A minibinder against a Buhlduvirus SprT-like domain

A tyrosine on one helix of the SprT-like domain-containing protein from Buhlduvirus lay against several side chains near the start of a 90-residue minibinder. It belonged to a tyrosine-rich site that also took in neighboring loops. Nothing here was measured experimentally; all structures and binding effects are computational predictions.

Target sequence: MKSKGSIDTYNTIYPIDFIVASNSIKLVDLQKLLQYFDKTELDDSILKGDATTTACFNKKTKKYCILVKCNITKDKSTSLSLLVDVAAHEAIHVCCDTYQYIESDIPVKYTLQEPFAYLCGYVTKCIFNTMCKK

Starting binder sequence: HIYVNSAAAYYRAQLEHLKLLAKRDIKYAKKIGDDEAVKETEESIENFQDVIDNIDDLDDDTATKKAQKVANPFKPLQTYMIEVIRELKQ

Co-folded model of the target and the binder:
Amino acid sequence: MKSKGSIDTYNTIYPIDFIVASNSIKLVDLQKLLQYFDKTELDDSILKGDATTTACFNKKTKKYCILVKCNITKDKSTSLSLLVDVAAHEAIHVCCDTYQYIESDIPVKYTLQEPFAYLCGYVTKCIFNTMCKK
Amino acid sequence: HIYVNSAAAYYRAQLEHLKLLAKRDIKYAKKIGDDEAVKETEESIENFQDVIDNIDDLDDDTATKKAQKVANPFKPLQTYMIEVIRELKQ
């Protein structure tokens, strides 16, 4: 994990950048991050809902990037089950986007599901970790 | 009874997946006659398998470093680039 303020970068072993931005990220810092992607300006849709997952090409790293923007955080009024629900929901998007990029099928047979299942658990932990900062 | 929240379990699963992708990629590389890609991808498979065979008893830090070392140079093939080339030919 690399951390820079409200932005955490996680290693998945796949040739993608996995980035999670916390709820507290300042819009100027989010826009600086986005200027290196295919999108050259802030897309307001990433600020809507409880979280968003966006897949794009990162011009700086020359890698496919998956960005999760958290719009909720841990506080005294927010249940942990809601945070887990949101984290798991976005994690499925990240895992599916990763497999789509590497052109892997999601295997339905139990013995072939384990790489996907392990990735889902890991990505959920990553999103939850960044979501719960501050 | 054998879900283990460890780096070894995680990376064993991921390296098995990368090995499947590499076997797929060798078929493509052979079809287009890219002998260097075939050789590099065969080496990746051997390196993935060596880590898979020896990872189960490693601590998290060691398992992570070994898995990342063999995985980092492997670049799965992208159908997108093949489709772009096909469109340029038309």
């Amino acid at each position: 994990m690399k951390s820079k303020g409200s932005i955490d970068t996680y290693n998945t072993i796949y040739p993608i950048d996995f980035i999670v931005a916390s709820n507290s990220i300042k819009l100027v810092d989010l826009q600086k991050l986005l200027q290196y992607f295919d999108k050259t300006e802030l897309d307001d849709s990433i600020l809507k809902g409880d979280a968003t997952t966006t897949a794009c090409f990162n011009k700086k790293t020359k890698k496919y990037c998956i960005l999760v923007k958290c719009n909720i955080t841990k506080d005294k009024s927010t249940s942990l089950s809601l945070l887990v629900d949101v984290a798991a929901h976005e994690a499925i998007h990240v895992c599916c986007d990763t497999y789509q990029y590497i052109e892997s099928d999601i295997p339905v047979k139990y013995t072939l599901q384990e790489p996907f299942a392990y990735l889902c658990g890991y990505v959920t932990k990553c999103i939850f970790n960044t979501m719960c900062k501050k | 009874h054998i879900y283990v929240n460890s780096a070894a379990a995680y990376y064993r699963a991921q390296l098995e997946h990368l090995k499947l992708l590499a076997k797929r990629d060798i078929k493509y590389a052979k079809k287009i006659g890219d002998d260097e890609a075939v050789k590099e991808t065969e080496e990746s498979i051997e390196n993935f398998q060596d880590v898979i065979d020896n990872i189960d008893d490693l601590d998290d830090d060691t398992a992570t470093k070994k898995a990342q070392k063999v995985a980092n140079p492997f670049k799965p093939l992208q159908t997108y680039m093949i489709e772009v080339i096909r469109e340029l030919k038309q």

That tyrosine was the target's Y118, and the binder's Y3, A9, Y10 and A13 rested on it. The binder's first helix continued past the target loop running from T12 to P15, and reached the target's I102 and E103. Its third helix also touched both regions. Each mutant was built on the best design so far and compared with it. Mutations always refer to the binder.

The predicted effect of V4A/Y10L on binding was neutral. V4, in the binder's opening loop, had grazed the target's Y118. Y10, on the first helix, had packed against the target's Y118, L119 and Y122 and hydrogen-bonded to the T12 backbone. Leucine cannot make that bond, but the mutant could not be placed reliably on the target, so the tie is hard to interpret. Neither mutation was kept.

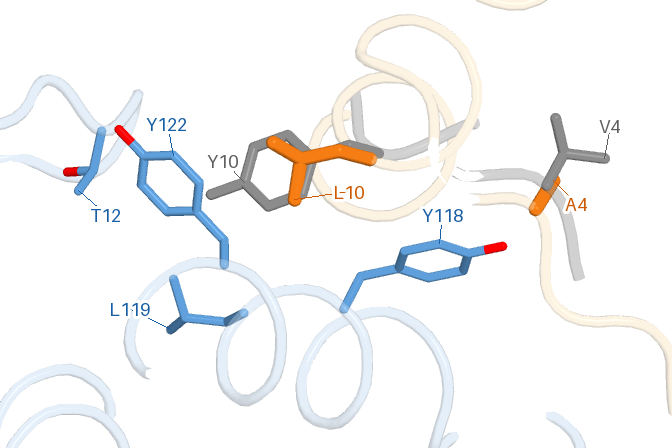
Y10L and V4A near target T12, Y118, L119 and Y122, with old side chains gray, new ones orange and target residues blue. Dashes in these pictures mark polar contacts in a single prediction; the description keeps to bonds found in a majority of the models.

With A9M/R24Q, binding would probably be compromised. Both positions lie on the first helix, where A9 had sat against the target's Y118 and R24 had hydrogen-bonded to the backbone of target I102 and E103. Methionine may have needed too much room, or glutamine may have lacked arginine's reach. Without a dependable model of the complex, both remain guesses.

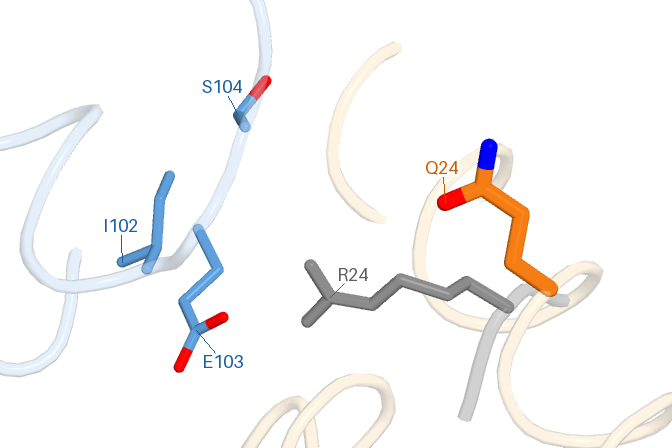
R24Q beside target I102, E103 and S104.

Against the best design so far, Y3I/H17F likely lost on binding. Y3 had packed on the target's Y118. H17, midway along the first helix, had hydrogen-bonded to target Y14, Y99 and S104 while packing on Y14, Y99 and P115. Phenylalanine retains a ring but has no nitrogens to bond with those hydroxyls. That is a plausible cost, though the mutant's placement was uncertain and Y3I may have contributed.

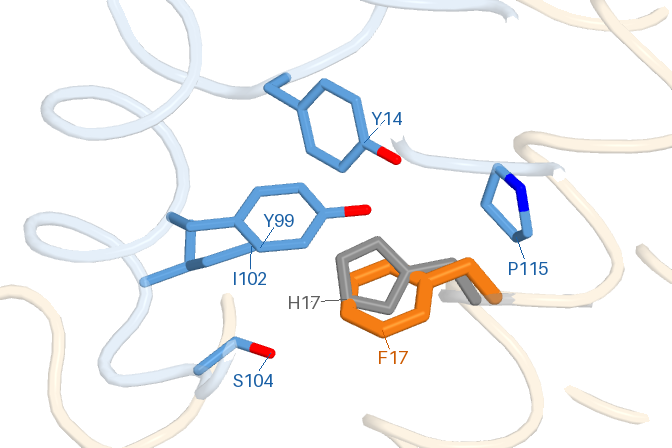
H17F among target Y14, Y99, I102, S104 and P115.

Q78N probably left the binder holding the target more tightly. On the third helix, Q78 had only brushed target Y101, I102 and E103. Asparagine, one carbon shorter, both hydrogen-bonded to Y101 and packed against it, and the binder's Y80 joined in on the same tyrosine. This closer fit seems to have outweighed the loss of the bond from binder H17 to target Y99. Q78N was carried forward.

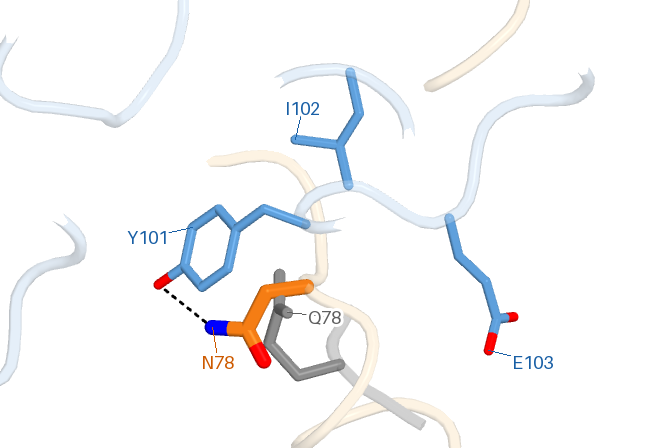
Q78N beside target Y101, I102 and E103.

Y3M/V4I/R86H was predicted to be unfavorable for binding. In the opening loop, Y3 had packed on the target's Y118 and V4 had made a backbone hydrogen bond to it. R86, on the third helix, had formed a salt bridge with target E103, which a shorter and mostly uncharged histidine would struggle to replace. No trustworthy arrangement emerged, and the cost cannot be assigned to one mutation.

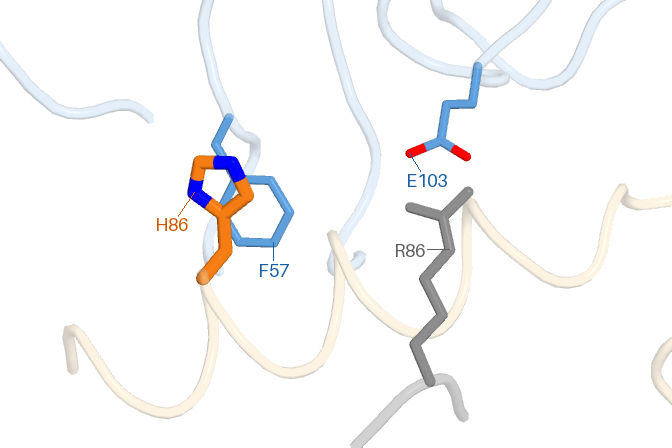
R86H with target F57 and E103, the mutant laid onto the earlier design's pose.

If V4E were made, binding would probably be about unchanged. Glutamate preserved valine's backbone hydrogen bond to the target's Y118. A contact made through the main chain can survive a very different side chain, which likely explains the tolerance. The design kept V4.

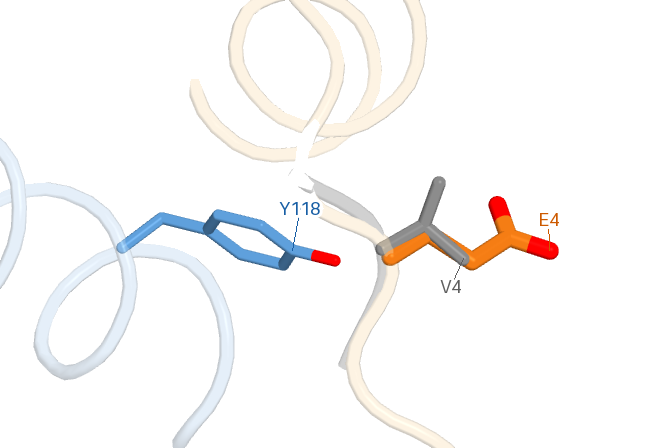
V4E beside target Y118.

A9G/E40L/Q68M likely beat the best design so far on binding. Q68, on the third helix, had hardly reached the target's N11, whereas the flexible, nonpolar methionine packed on target T12 and I13. The binder's K75 also settled onto this loop, bonding to the T12 backbone and packing on I13 and Y14. Meanwhile G9 only skimmed target Y118, and position 40, on the second helix, made no lasting contact with either side chain.

The binder's N78 let go of target Y101, and its P76 left target P15. The new hold on the loop may have more than paid for this, although no mutation was tested alone. All three were carried forward.

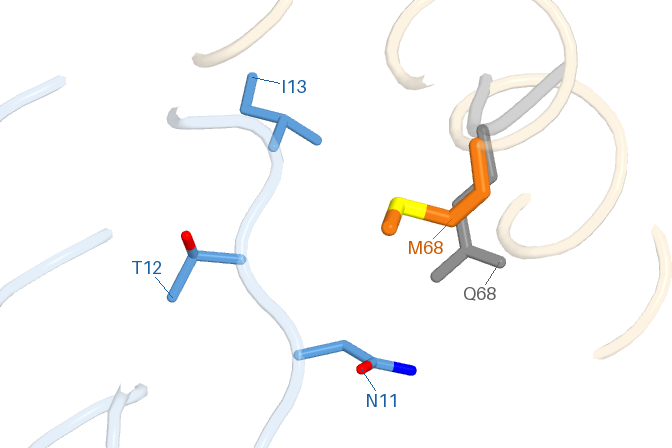
Q68M beside target N11, T12 and I13.

V4E/L20I/T79V probably loosened binding. E4 made no stable target contact, and position 20, on the first helix, remained at the fringe of target L112. On the third helix, valine replaced threonine's hydroxyl with a methyl group and turned a faint touch into packing on target P15, Y101 and I102. However, the binder's K75 lost its hold on target T12, I13 and Y14, which may have been a poor exchange.

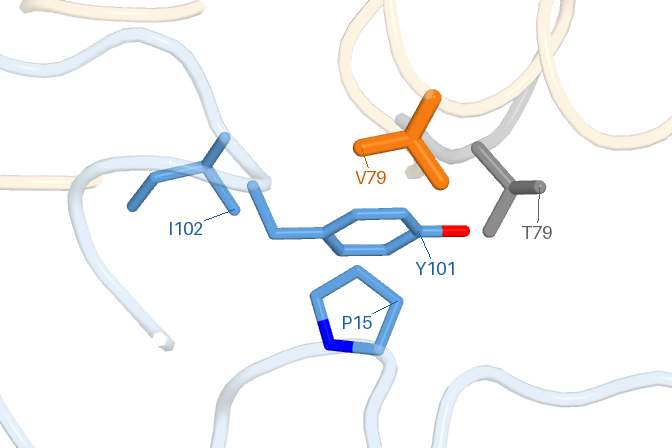
T79V beside target P15, Y101 and I102.

The computed effect of I2S/N54K on binding was strongly unfavorable. I2, in the opening loop, had just grazed target Y118, and serine made no steady contact. Nor did position 54, on the second helix, before or after. Elsewhere, binder Y11 and A71 came off target I13, and K75 lost its bond to the T12 backbone. The contacts do not explain how such peripheral mutations disturbed that loop.

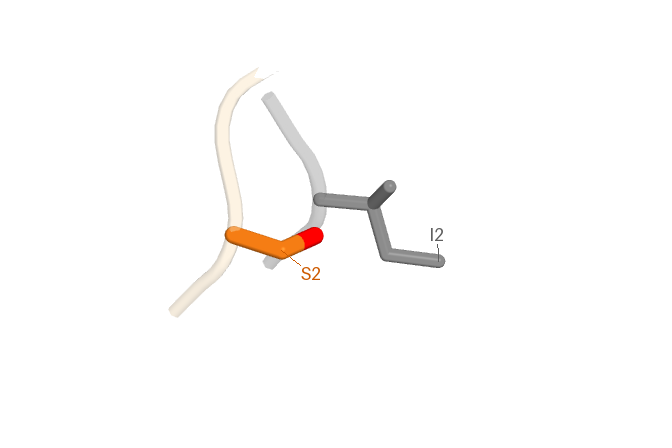
I2S, with the old binder laid onto the new pose and no target residue close enough to draw.

With V4M/G9P/Q14L, binding would probably be badly compromised. Q14, on the first helix, had hydrogen-bonded to target Y14 and the P115 backbone. Leucine packed on target I13, Y14 and P115 but could make neither bond. P9 packed on target Y118, though proline can strain a helix, and M4 lost the backbone bond to Y118. The binder's K75 again left its loop. Any of these changes could have contributed.

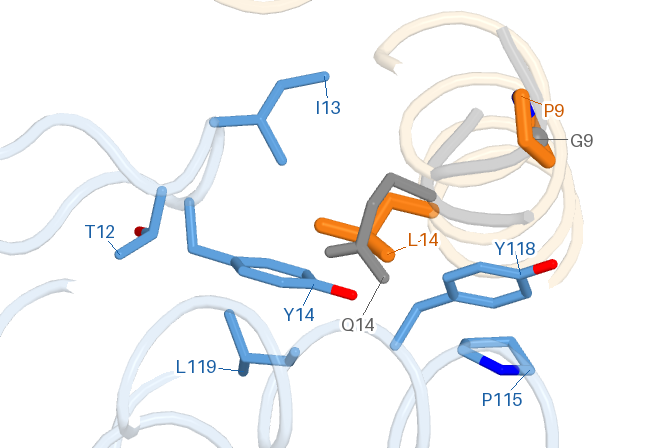
Q14L and G9P with target T12, I13, Y14, P115, Y118 and L119.

I2S/V4E likely tied with the best design so far on binding. S2 brushed the target's Y118 as isoleucine had, and E4 retained the backbone bond, although binder H1 stopped packing on target Y110. Since serine was tolerated here, the earlier drop with I2S/N54K may have come from N54K or from the pairing. Neither I2S nor V4E was adopted.

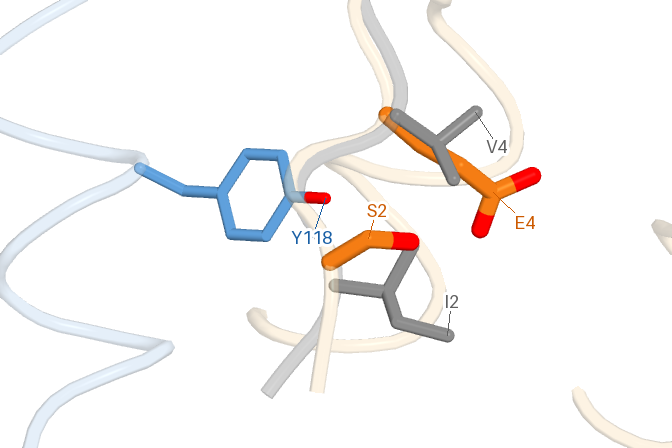
V4E and I2S near target Y118.

H1F/L18M/R86L probably left the binder far weaker on the target. H1 had packed on target Y110 and hydrogen-bonded to E114, whereas phenylalanine found no steady partner. R86 had packed on target Y101 and E103, bonded to the Y101 backbone and paired with the charge of E103. Leucine gave all this up and lay on target F57 instead. M18, on the first helix, still packed on target I13 and Y14, but binder K75 came away. Lost polar contacts at both ends of the binder are a plausible cause.

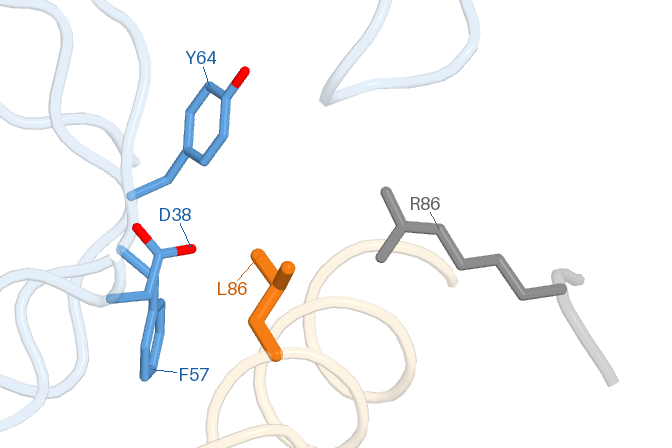
R86L with target D38, F57 and Y64, the old binder laid onto the new pose.

T79V alone was predicted to be unfavorable for binding. Valine again packed on target P15, Y101 and I102, and binder K75 again lost target T12, I13 and Y14. New contacts from binder N5 and Y10 evidently did not compensate. This mutant tied the trade to position 79: extra nonpolar packing there seems to dislodge K75, one helical turn away.

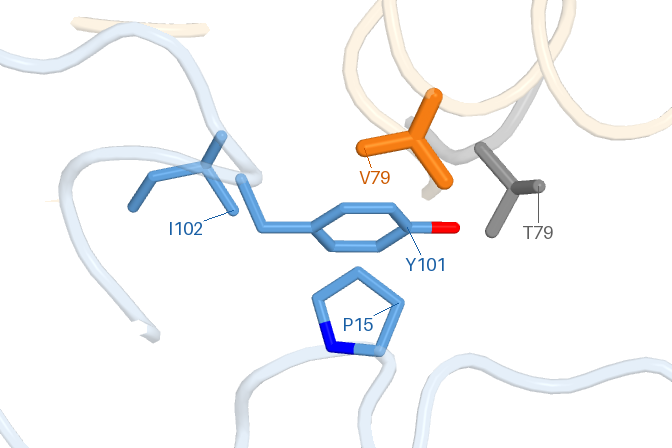
T79V with target P15, Y101 and I102.

If V4E/T79V were made, binding would probably suffer. E4 kept its backbone bond to target Y118, while V79 gained the same packing and binder K75 lost the same contacts as before. Binder N78 picked up the target's Y101 backbone and E103, without rescuing the result. T79V was the likely cause, given its effect alone.

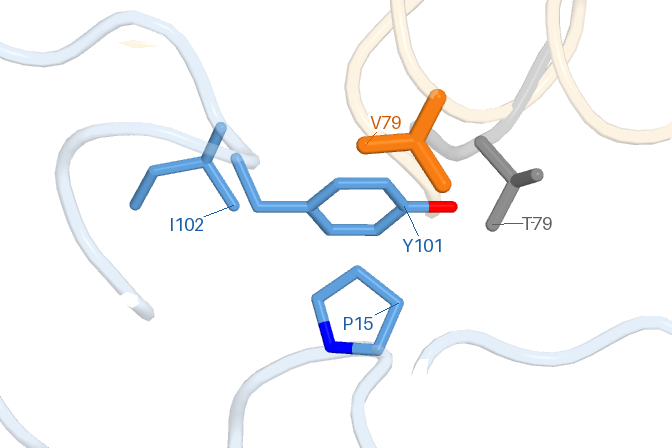
T79V against target P15, Y101 and I102 in the V4E/T79V mutant.

H1W/L20I/R24D likely lost heavily on binding to the best design so far. H1 had engaged target Y110 and E114, L20 had skirted L112, and R24 had bonded to the backbone of I102 and E103. Aspartate cannot donate those bonds and would bring negative charge toward E103, while tryptophan is much bulkier than histidine. These are inferences only, as the complex could not be modelled with confidence.

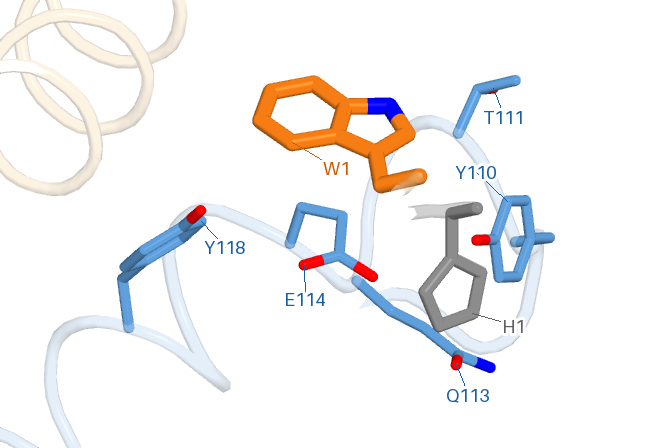
H1W near target Y110, T111, Q113, E114 and Y118.

I2T/L18A probably tightened binding. T2 stayed at the edge of target Y118. L18 had packed on target I13 and Y14, and alanine scarcely touched I13, but the binder's L21 now packed on target I102 and its H1 on T111. Trimming position 18 may have let the first helix seat better, though the two mutations were not separated. Both were carried forward.

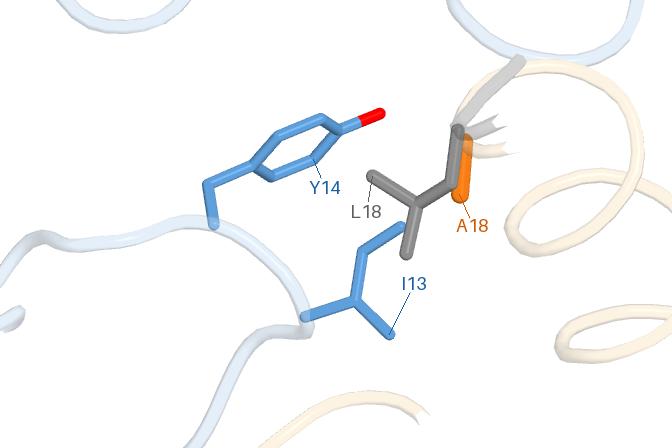
L18A beside target I13 and Y14.

The predicted effect of Y10W on binding was unfavorable. Tryptophan kept tyrosine's packing on target Y118 and Y122 and extended it to K125. Several backbone hydrogen bonds appeared elsewhere, but binder Q14 lost its bond to target Y14, Y11 came off target I13, and H1 left target T111. The larger ring may have nudged the first helix out of its favored position. Y10 stayed.

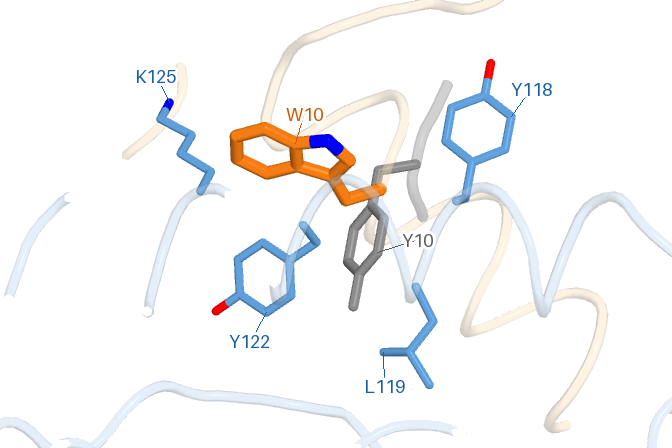
Y10W among target Y118, L119, Y122 and K125.

The best design overall carried I2T/A9G/L18A/E40L/Q68M/Q78N. It was predicted to bind far better than the starting design, and its interface was modelled with confidence.

Final binder sequence: HTYVNSAAGYYRAQLEHAKLLAKRDIKYAKKIGDDEAVKLTEESIENFQDVIDNIDDLDDDTATKKAMKVANPFKPLNTYMIEVIRELKQ

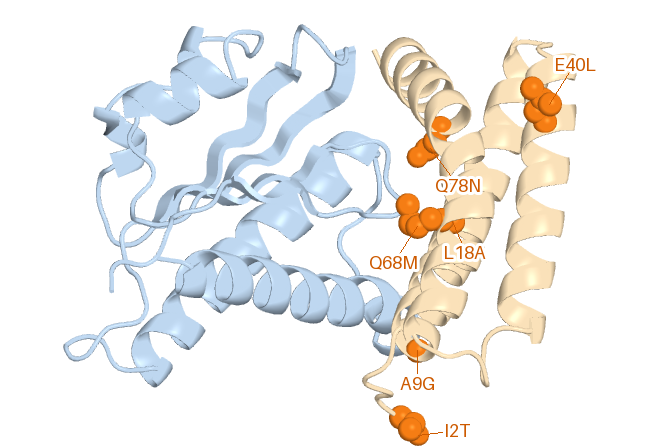
The whole final complex, with the target pale blue, the binder pale orange and side chains that differ from the start as orange spheres.

The predictions favor a binder that covers three parts of this target. At target Y118 and Y122, they favor aromatic packing from binder Y3 and Y10, with small residues at 9 and 13 and a backbone bond from position 4. Nearby, binder H1 lies on target Y110, T111 and E114. Along the target's T12 to P15 loop, they favor packing from binder Y11, M68, A71 and K75, with K75 also bonding to the backbone and Q14 and H17 supplying hydrogen bonds around target Y14. At target Y101 to E103, they favor nonpolar L21 and I82 together with long, positively charged R24, R86 and K89. Much of this rests on modelled contacts and combined mutations.

The clearest things to avoid were valine at binder position 79 and tryptophan at 10, each predicted to weaken binding on its own despite adding local packing. Mutants that replaced Q14, H17, R24 or R86 also fared worse, always alongside other mutations. Overall, the predictions favor preserving these polar contacts and the hold on the target's T12 to P15 loop over adding nonpolar bulk.